Editing an antibody against a putative bacterial transcriptional regulator

The target is a putative transcriptional regulator from bacteria.

Target sequence: MNQSRRAILLALGNLVKKRRTELGISQEELGFRANLDRTYISGIERGVRNPSLTALVSLAKGLSLTVSTLLNGLEVEVDEIE

Starting antibody Fv: VH: QVQLQESGPGLVKPSETLSLTCTVSGFSLSDYDLHWVRQAPGKGLEWLGVILSEGGTNYNTPFTSRLTISVDTSKNQFSLKLSSVTAADTAVYYCARYHKSGLAHWGQGTLVTVSS VL: EIVLTQSPDFQSVTPKEKVTITCRASQSVLSFLHWYQQKPDQSPKLLIKHASKLESGIPSRFSGSGSGTDFTLTINSLEAEDAATYYCQQTGAGPFTFGQGTKLEIK

In silico complex, binder last:
Amino acid sequence: MNQSRRAILLALGNLVKKRRTELGISQEELGFRANLDRTYISGIERGVRNPSLTALVSLAKGLSLTVSTLLNGLEVEVDEIE
Amino acid sequence: QVQLQESGPGLVKPSETLSLTCTVSGFSLSDYDLHWVRQAPGKGLEWLGVILSEGGTNYNTPFTSRLTISVDTSKNQFSLKLSSVTAADTAVYYCARYHKSGLAHWGQGTLVTVSS
Amino acid sequence: EIVLTQSPDFQSVTPKEKVTITCRASQSVLSFLHWYQQKPDQSPKLLIKHASKLESGIPSRFSGSGSGTDFTLTINSLEAEDAATYYCQQTGAGPFTFGQGTKLEIK
Repeated sequence: MNQSRRAILLALGNLVKKRRTELGISQEELGFRANLDRTYISGIERGVRNPSLTALVSLAKGLSLTVSTLLNGLEVEVDEIE
Repeated sequence: QVQLQESGPGLVKPSETLSLTCTVSGFSLSDYDLHWVRQAPGKGLEWLGVILSEGGTNYNTPFTSRLTISVDTSKNQFSLKLSSVTAADTAVYYCARYHKSGLAHWGQGTLVTVSS
Repeated sequence: EIVLTQSPDFQSVTPKEKVTITCRASQSVLSFLHWYQQKPDQSPKLLIKHASKLESGIPSRFSGSGSGTDFTLTINSLEAEDAATYYCQQTGAGPFTFGQGTKLEIK
């Protein structure tokens, strides 16, 4: 249970970090765009924060994505982490 | 007081590697995104790339195979290396610091001429 | 790659007149569009960030507007010192890009 939950949060963090770095923006800039603190963004990317649905929507908007596109491939990413 | 200063050779031979250093003061390199921008004589601004405060890089498409941006926090420096240069790489090169949705601080620029 | 097209390329203007420069993006950059001023032999200077926010220390005669693909820089009462080349830059998607520039001269 705890390892499965951690794998889900790490997978999300990997997807967020990948998309953010492809855009060429820092965690601070993504925080500005998503109206979230930089430390909150850092926690998501490190897999230590479980963001709410509304935070995911704000995050996706900051990445110029829909939530569905942001989360696309989450299950595959989880399987690769275990 | 925030300062950025470019340095490096003003003349580079074709096919060699252009290497520039930006020396900074008044801030920590690990806290900001650091950009390189160039301007060919009489032309507009061209964005080259960024090194993010977290260490990732993003390069402009024509330069992805030739450009490396790196940081040395112990020397308060970040660097640009552009390999296999031609006359088309002759330009003024600027380093700049990103601040809250913009490039608010720039170096004074350094001219690099690629010529035999 | 997002192409930014400025209009006009060049404009000769009379002091105290209102000046408008446009920047059109090939696809939406939302509000991630910034304006810079560059005088001869000088580094670019940030004027407007995030489409419409005036950078600290910039005179209030400068303003920016727009979102999506269409953006405008306005100088409400031109001063002689505003003769320069103006660039828009998008940071909506990497690679970041600049417009080609708009040169303003004083009549």

All structures and binding effects described here are computed predictions, not measurements.

The first design makes the edit L:G92L in CDR-L3, and predicted affinity rises sharply over the start. (H: and L: mark the antibody's heavy and light chains, target residues have no prefix, and each chain is numbered sequentially.) The glycine only grazes L23, R33 and S64, whereas the leucine hydrogen-bonds to R33 through its backbone, though L:H50 loses contact with the target's F32. Since the new bond uses the main chain, leucine may help by steadying a flexible loop. This becomes the working design.

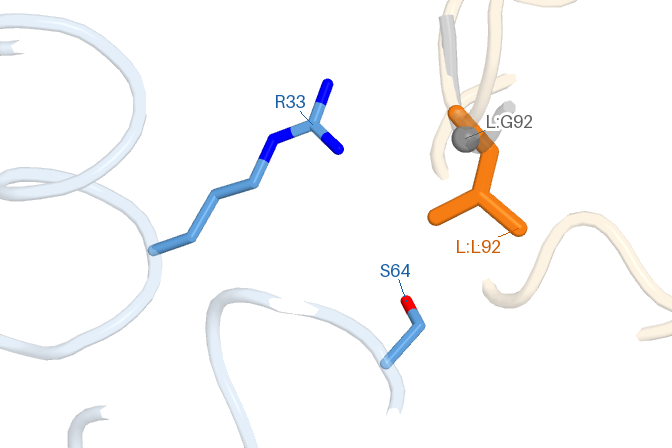
L:G92L near R33 and S64, with the old side chain in gray, the new one in orange and target residues in blue. Dashes in these pictures mark polar contacts in a single prediction; the text follows the consensus of the predictions, so the two can differ.

With L:G94D, in the same loop, predicted binding trails far behind the working design. The backbone bond to L23 survives, but H:N58 trades its bonds to the T21 and E22 backbone for one to G24, and H:L52 comes off G24. Gains elsewhere, including a salt bridge from H:D31 to R38, do not compensate. A carboxylate may be hard to accommodate so near the target's main chain.

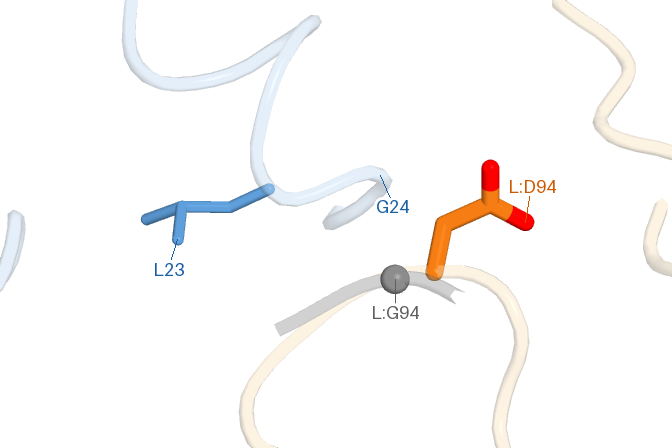
L:G94D beside target residues L23 and G24.

Against the working design, H:G56E in CDR-H2 wins on predicted affinity. The glycine has no lasting contact with the target. Glutamate reaches a helix, rests against K17 and T21, and forms salt bridges with K17 and R20, whose positive charges suit an acidic partner. Although H:K100 loses contact with F32, the edit joins L:G92L in the working design.

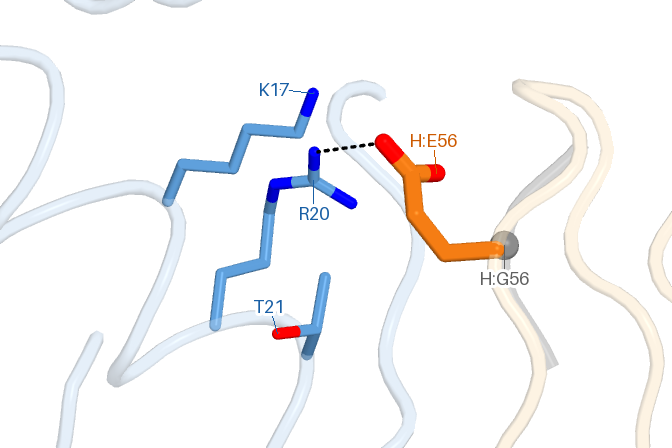
H:G56E with target residues K17, R20 and T21.

When it comes to H:N58D, also in CDR-H2, modelled binding gets much worse. Asparagine lies against G24 and hydrogen-bonds to the backbone of T21 and E22. The variant cannot be placed reliably on the target, so its contacts are unknown. Chemistry suggests a cause: an amide can donate hydrogen bonds to backbone carbonyls, while a carboxylate of nearly the same shape cannot.

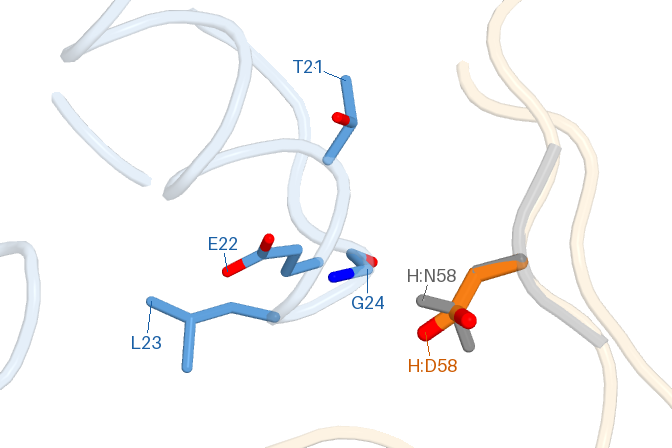
H:N58D laid onto the earlier design's pose, near target residues T21 to G24.

The next design tries the reversal L:L92G, and the prediction is strongly unfavorable. The backbone bond from this position to R33 disappears, as does the one between L:G94 and L23. New hydrogen bonds from H:S101 to E29 and L:T91 to R33 do not make up for it. Leucine evidently still matters with H:E56 present, and it stays.

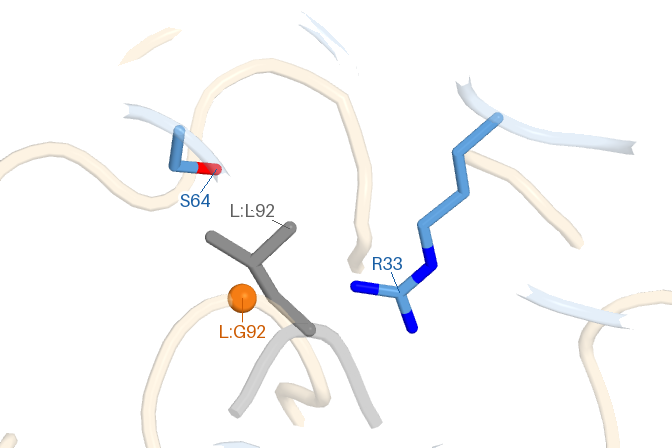
L:L92G near target residues R33 and S64.

For H:Y98F in CDR-H3, predicted affinity stays about level. In the working design the tyrosine only brushes E29, and phenylalanine does the same. The hydroxyl, which bonds to E29 in the starting model, seems to add little here. The working design keeps tyrosine.

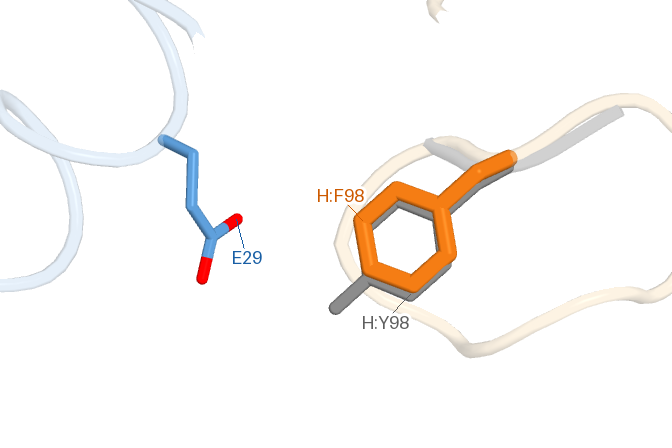
H:Y98F beside target residue E29.

Binding by the L:F96R design, edited in CDR-L3, is predicted to fall far short of the working design. Phenylalanine sits against G24, where the lack of a side chain lets a flat ring approach the target's backbone. The arginine variant yields no trustworthy binding arrangement, but burying a charge in place of that ring would plausibly be costly.

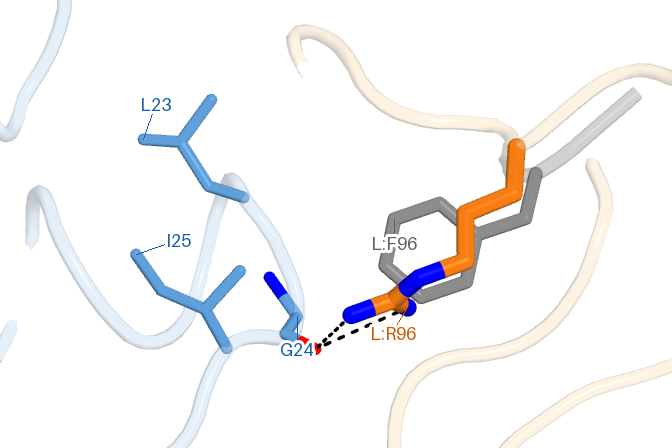
L:F96R with target residues L23, G24 and I25.

Compared with the working design, L:T91W in CDR-L3 loses heavily on computed affinity. Tryptophan keeps the backbone bond to R33 and adds contact with E29. Across the interface, however, H:L52 leaves G24, while H:E54 loses its hold on S26 and the Q27 backbone and ends up near the like-charged E45. The large ring appears to buy local contact at the expense of the heavy chain's fit.

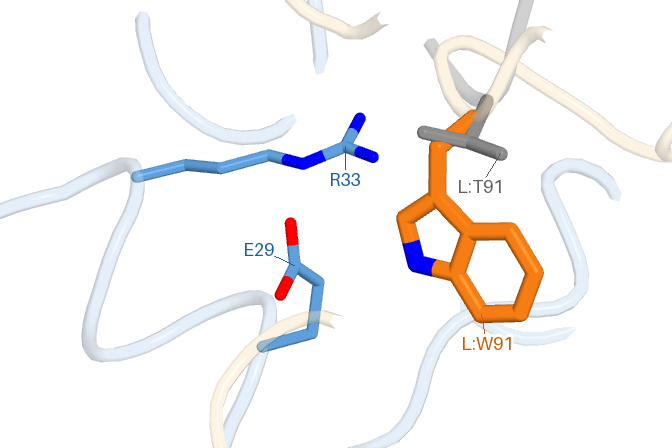
L:T91W with target residues E29 and R33.

With H:E56W in CDR-H2, expected binding gets much worse. Tryptophan still lies against K17 and T21 but cannot form the salt bridges to K17 and R20. The antibody also shifts on the target, and H:E54 lets go of Q27. This suggests that glutamate's advantage comes from its charge, and that merely covering the helix is not enough.

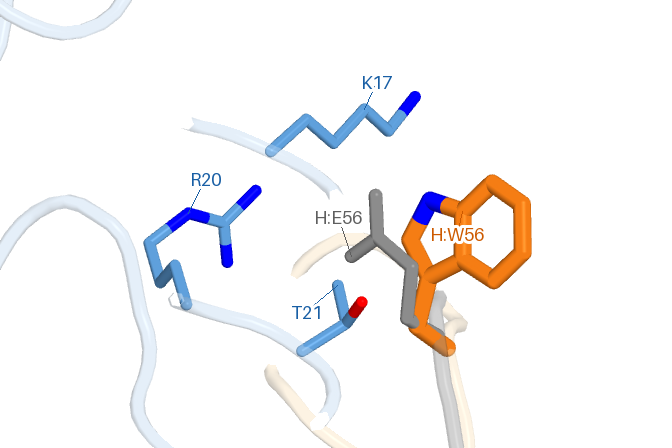
H:E56W with target residues K17, R20 and T21.

For H:L52R, in the same loop, the computed verdict is strongly unfavorable. Leucine lies along the target loop formed by G24, I25 and S26. Arginine keeps those contacts but brings a positive charge close to R20. Meanwhile H:E56 loses T21, and H:N58 loses its bonds to T21 and E22. Repulsion and extra length probably both unsettle these neighbors.

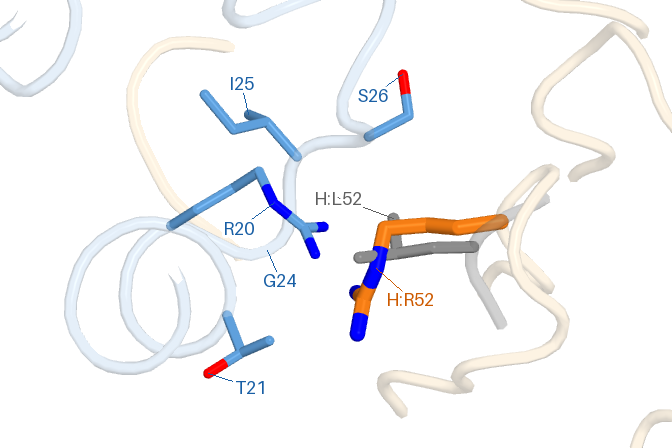
H:L52R with target residues R20, T21 and G24 to S26.

For L:L92N in CDR-L3, predicted affinity falls relative to the working design. Both residues make the backbone bond to R33, so the contacts do not explain the difference. The drop is smaller than with glycine, which would fit a side chain helping to shape the loop and a nonpolar one suiting the spot better.

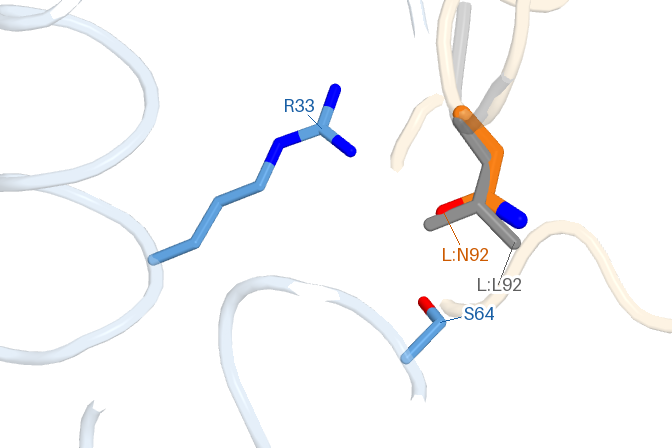
L:L92N near target residues R33 and S64.

Modelled binding by the H:L52W design lags far behind the working design. No dependable pose emerges to show what replaces leucine's contacts with G24, I25 and S26. Tryptophan is hydrophobic too, so its bulk and rigid shape are the likelier problem in this part of CDR-H2.

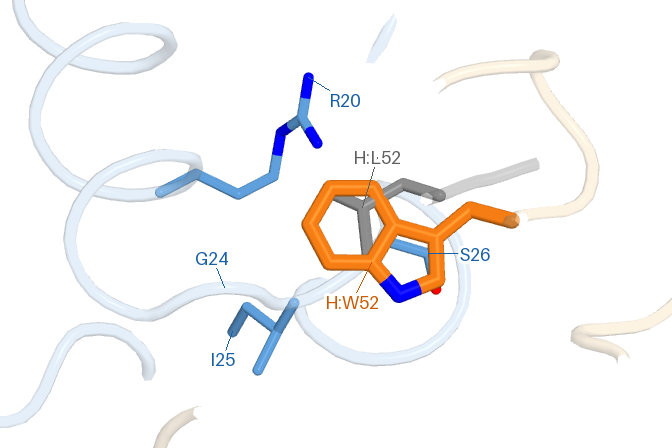
H:L52W with target residues R20 and G24 to S26.

Against the working design, L:G94A in CDR-L3 comes out ahead on predicted affinity. Alanine makes the same backbone-to-backbone bond with L23 as glycine, and no new contact accounts for the gain. A methyl group may restrain the loop while being small enough to fit where aspartate does not. The edit is carried forward alongside L:G92L and H:G56E.

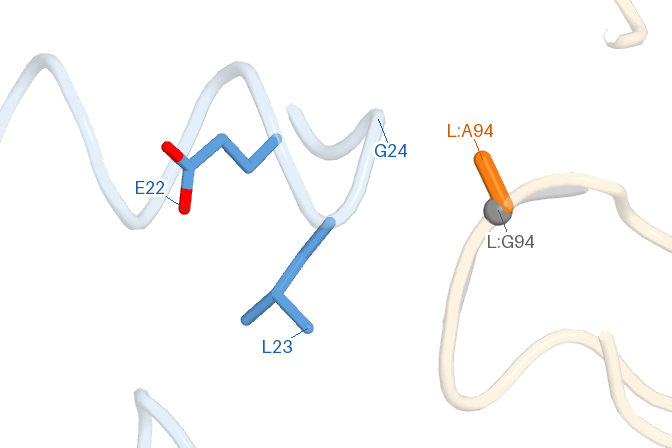
L:G94A beside target residues E22, L23 and G24.

When it comes to H:L52N in CDR-H2, predicted binding gets worse. Asparagine touches S26 but gives up G24 and I25. Nearby, H:E54 loses its salt bridge to R20 along with its S26 contact and Q27 backbone bond, and H:D31 sits near the like-charged E28. Taken with arginine and tryptophan, this points to a preference for a medium-sized, nonpolar side chain.

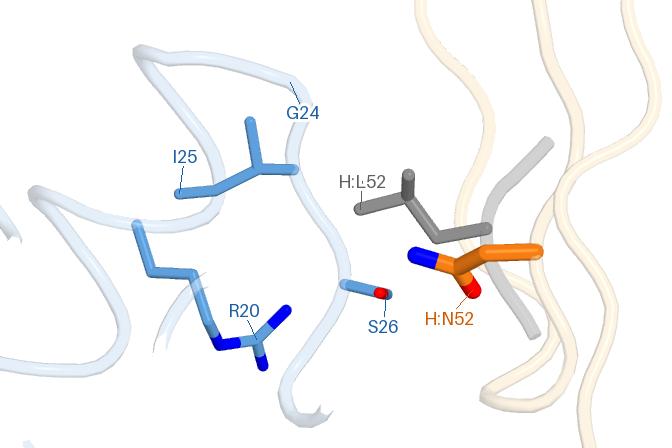
H:L52N with target residues R20 and G24 to S26.

The next design carries H:L103F in CDR-H3, and the predicted effect on binding is about neutral. Neither residue makes sustained contact with the target. Packing of H:L52 against S26 and H:Y98 against E29 is lost at no clear cost. The working design keeps leucine.

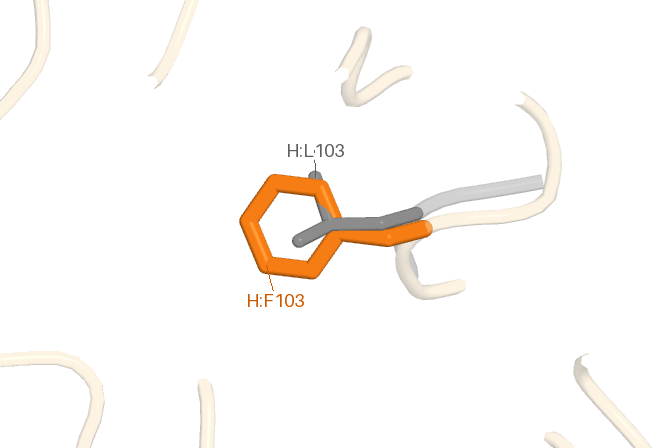
H:L103F, with no target residue close enough to be drawn.

For L:A94Q in CDR-L3, computed affinity drops steeply. Locally, glutamine looks productive: it keeps the L23 bond, lies against L23 and G24, and hydrogen-bonds to the backbone of T21 and E22. But the salt bridges from H:E54 to R20 and H:E56 to K17 break. The longer side chain may wedge the partners out of their best alignment, costing more than its own contacts return.

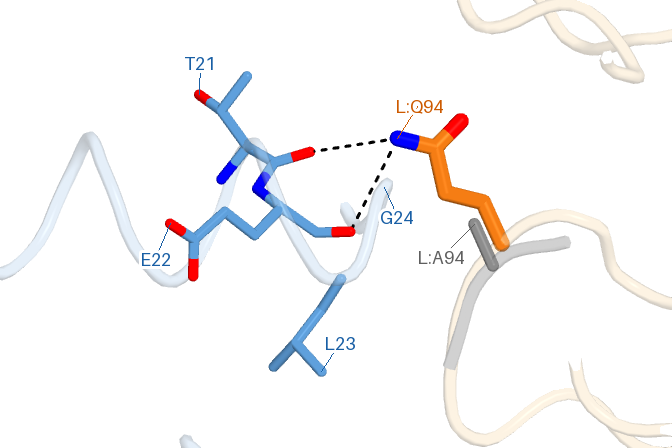
L:A94Q with target residues T21 to G24.

Binding by the H:N58Y design, edited in CDR-H2, is predicted to trail the working design. Tyrosine rests on T21 and G24 but lacks asparagine's bonds to the target backbone. H:L52 also loses G24, H:E54 its bridge to R20 and H:E56 its packing against K17, while H:K100 and L:A93 pick up contacts. As with aspartate, the result suggests that the amide's hydrogen bonds are hard to replace.

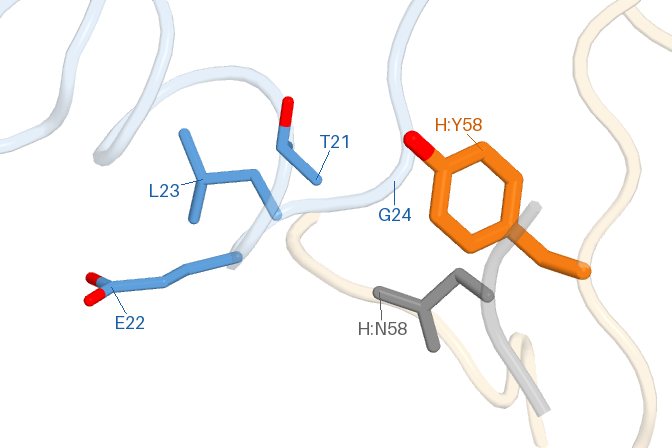
H:N58Y with target residues T21 to G24.

The best design overall is H:G56E/L:G92L/L:G94A. It is predicted to bind far better than the start, and its interface is modelled with confidence.

Final sequence: VH: QVQLQESGPGLVKPSETLSLTCTVSGFSLSDYDLHWVRQAPGKGLEWLGVILSEGETNYNTPFTSRLTISVDTSKNQFSLKLSSVTAADTAVYYCARYHKSGLAHWGQGTLVTVSS VL: EIVLTQSPDFQSVTPKEKVTITCRASQSVLSFLHWYQQKPDQSPKLLIKHASKLESGIPSRFSGSGSGTDFTLTINSLEAEDAATYYCQQTLAAPFTFGQGTKLEIK

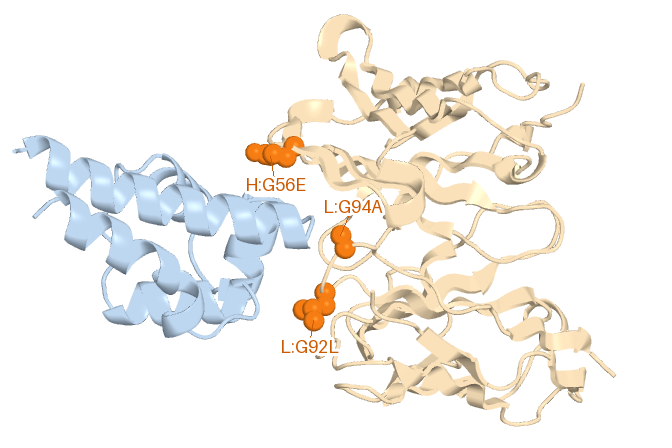
The whole final complex, with the target in pale blue, the antibody in pale orange and side chains that differ from the start as orange spheres.

The predictions favor a binder that fits closely around the target's G24 to S26 loop and the helices on either side. Acidic side chains at H:54 and H:56 meet the basic patch of K17 and R20, and asparagine at H:58 bonds to the backbone of T21 and E22. The loop itself is best covered by a medium-sized hydrophobic residue at H:52 and phenylalanine at L:96, with H:D33 bonding to S26.

In CDR-L3, the backbone does much of the work, reaching R33 from L:91 and L:92 and L23 from L:94. Among the residues tried, the predictions favor threonine at L:91, leucine at L:92 and alanine at L:94, and they are largely indifferent to phenylalanine at H:98 or H:103. They argue against positive charge near R20, acids beside the T21 to G24 backbone, and larger side chains at H:52, H:58, L:91 or L:94. Added contacts there tend not to pay when they disturb the hold of CDR-H2 on the target.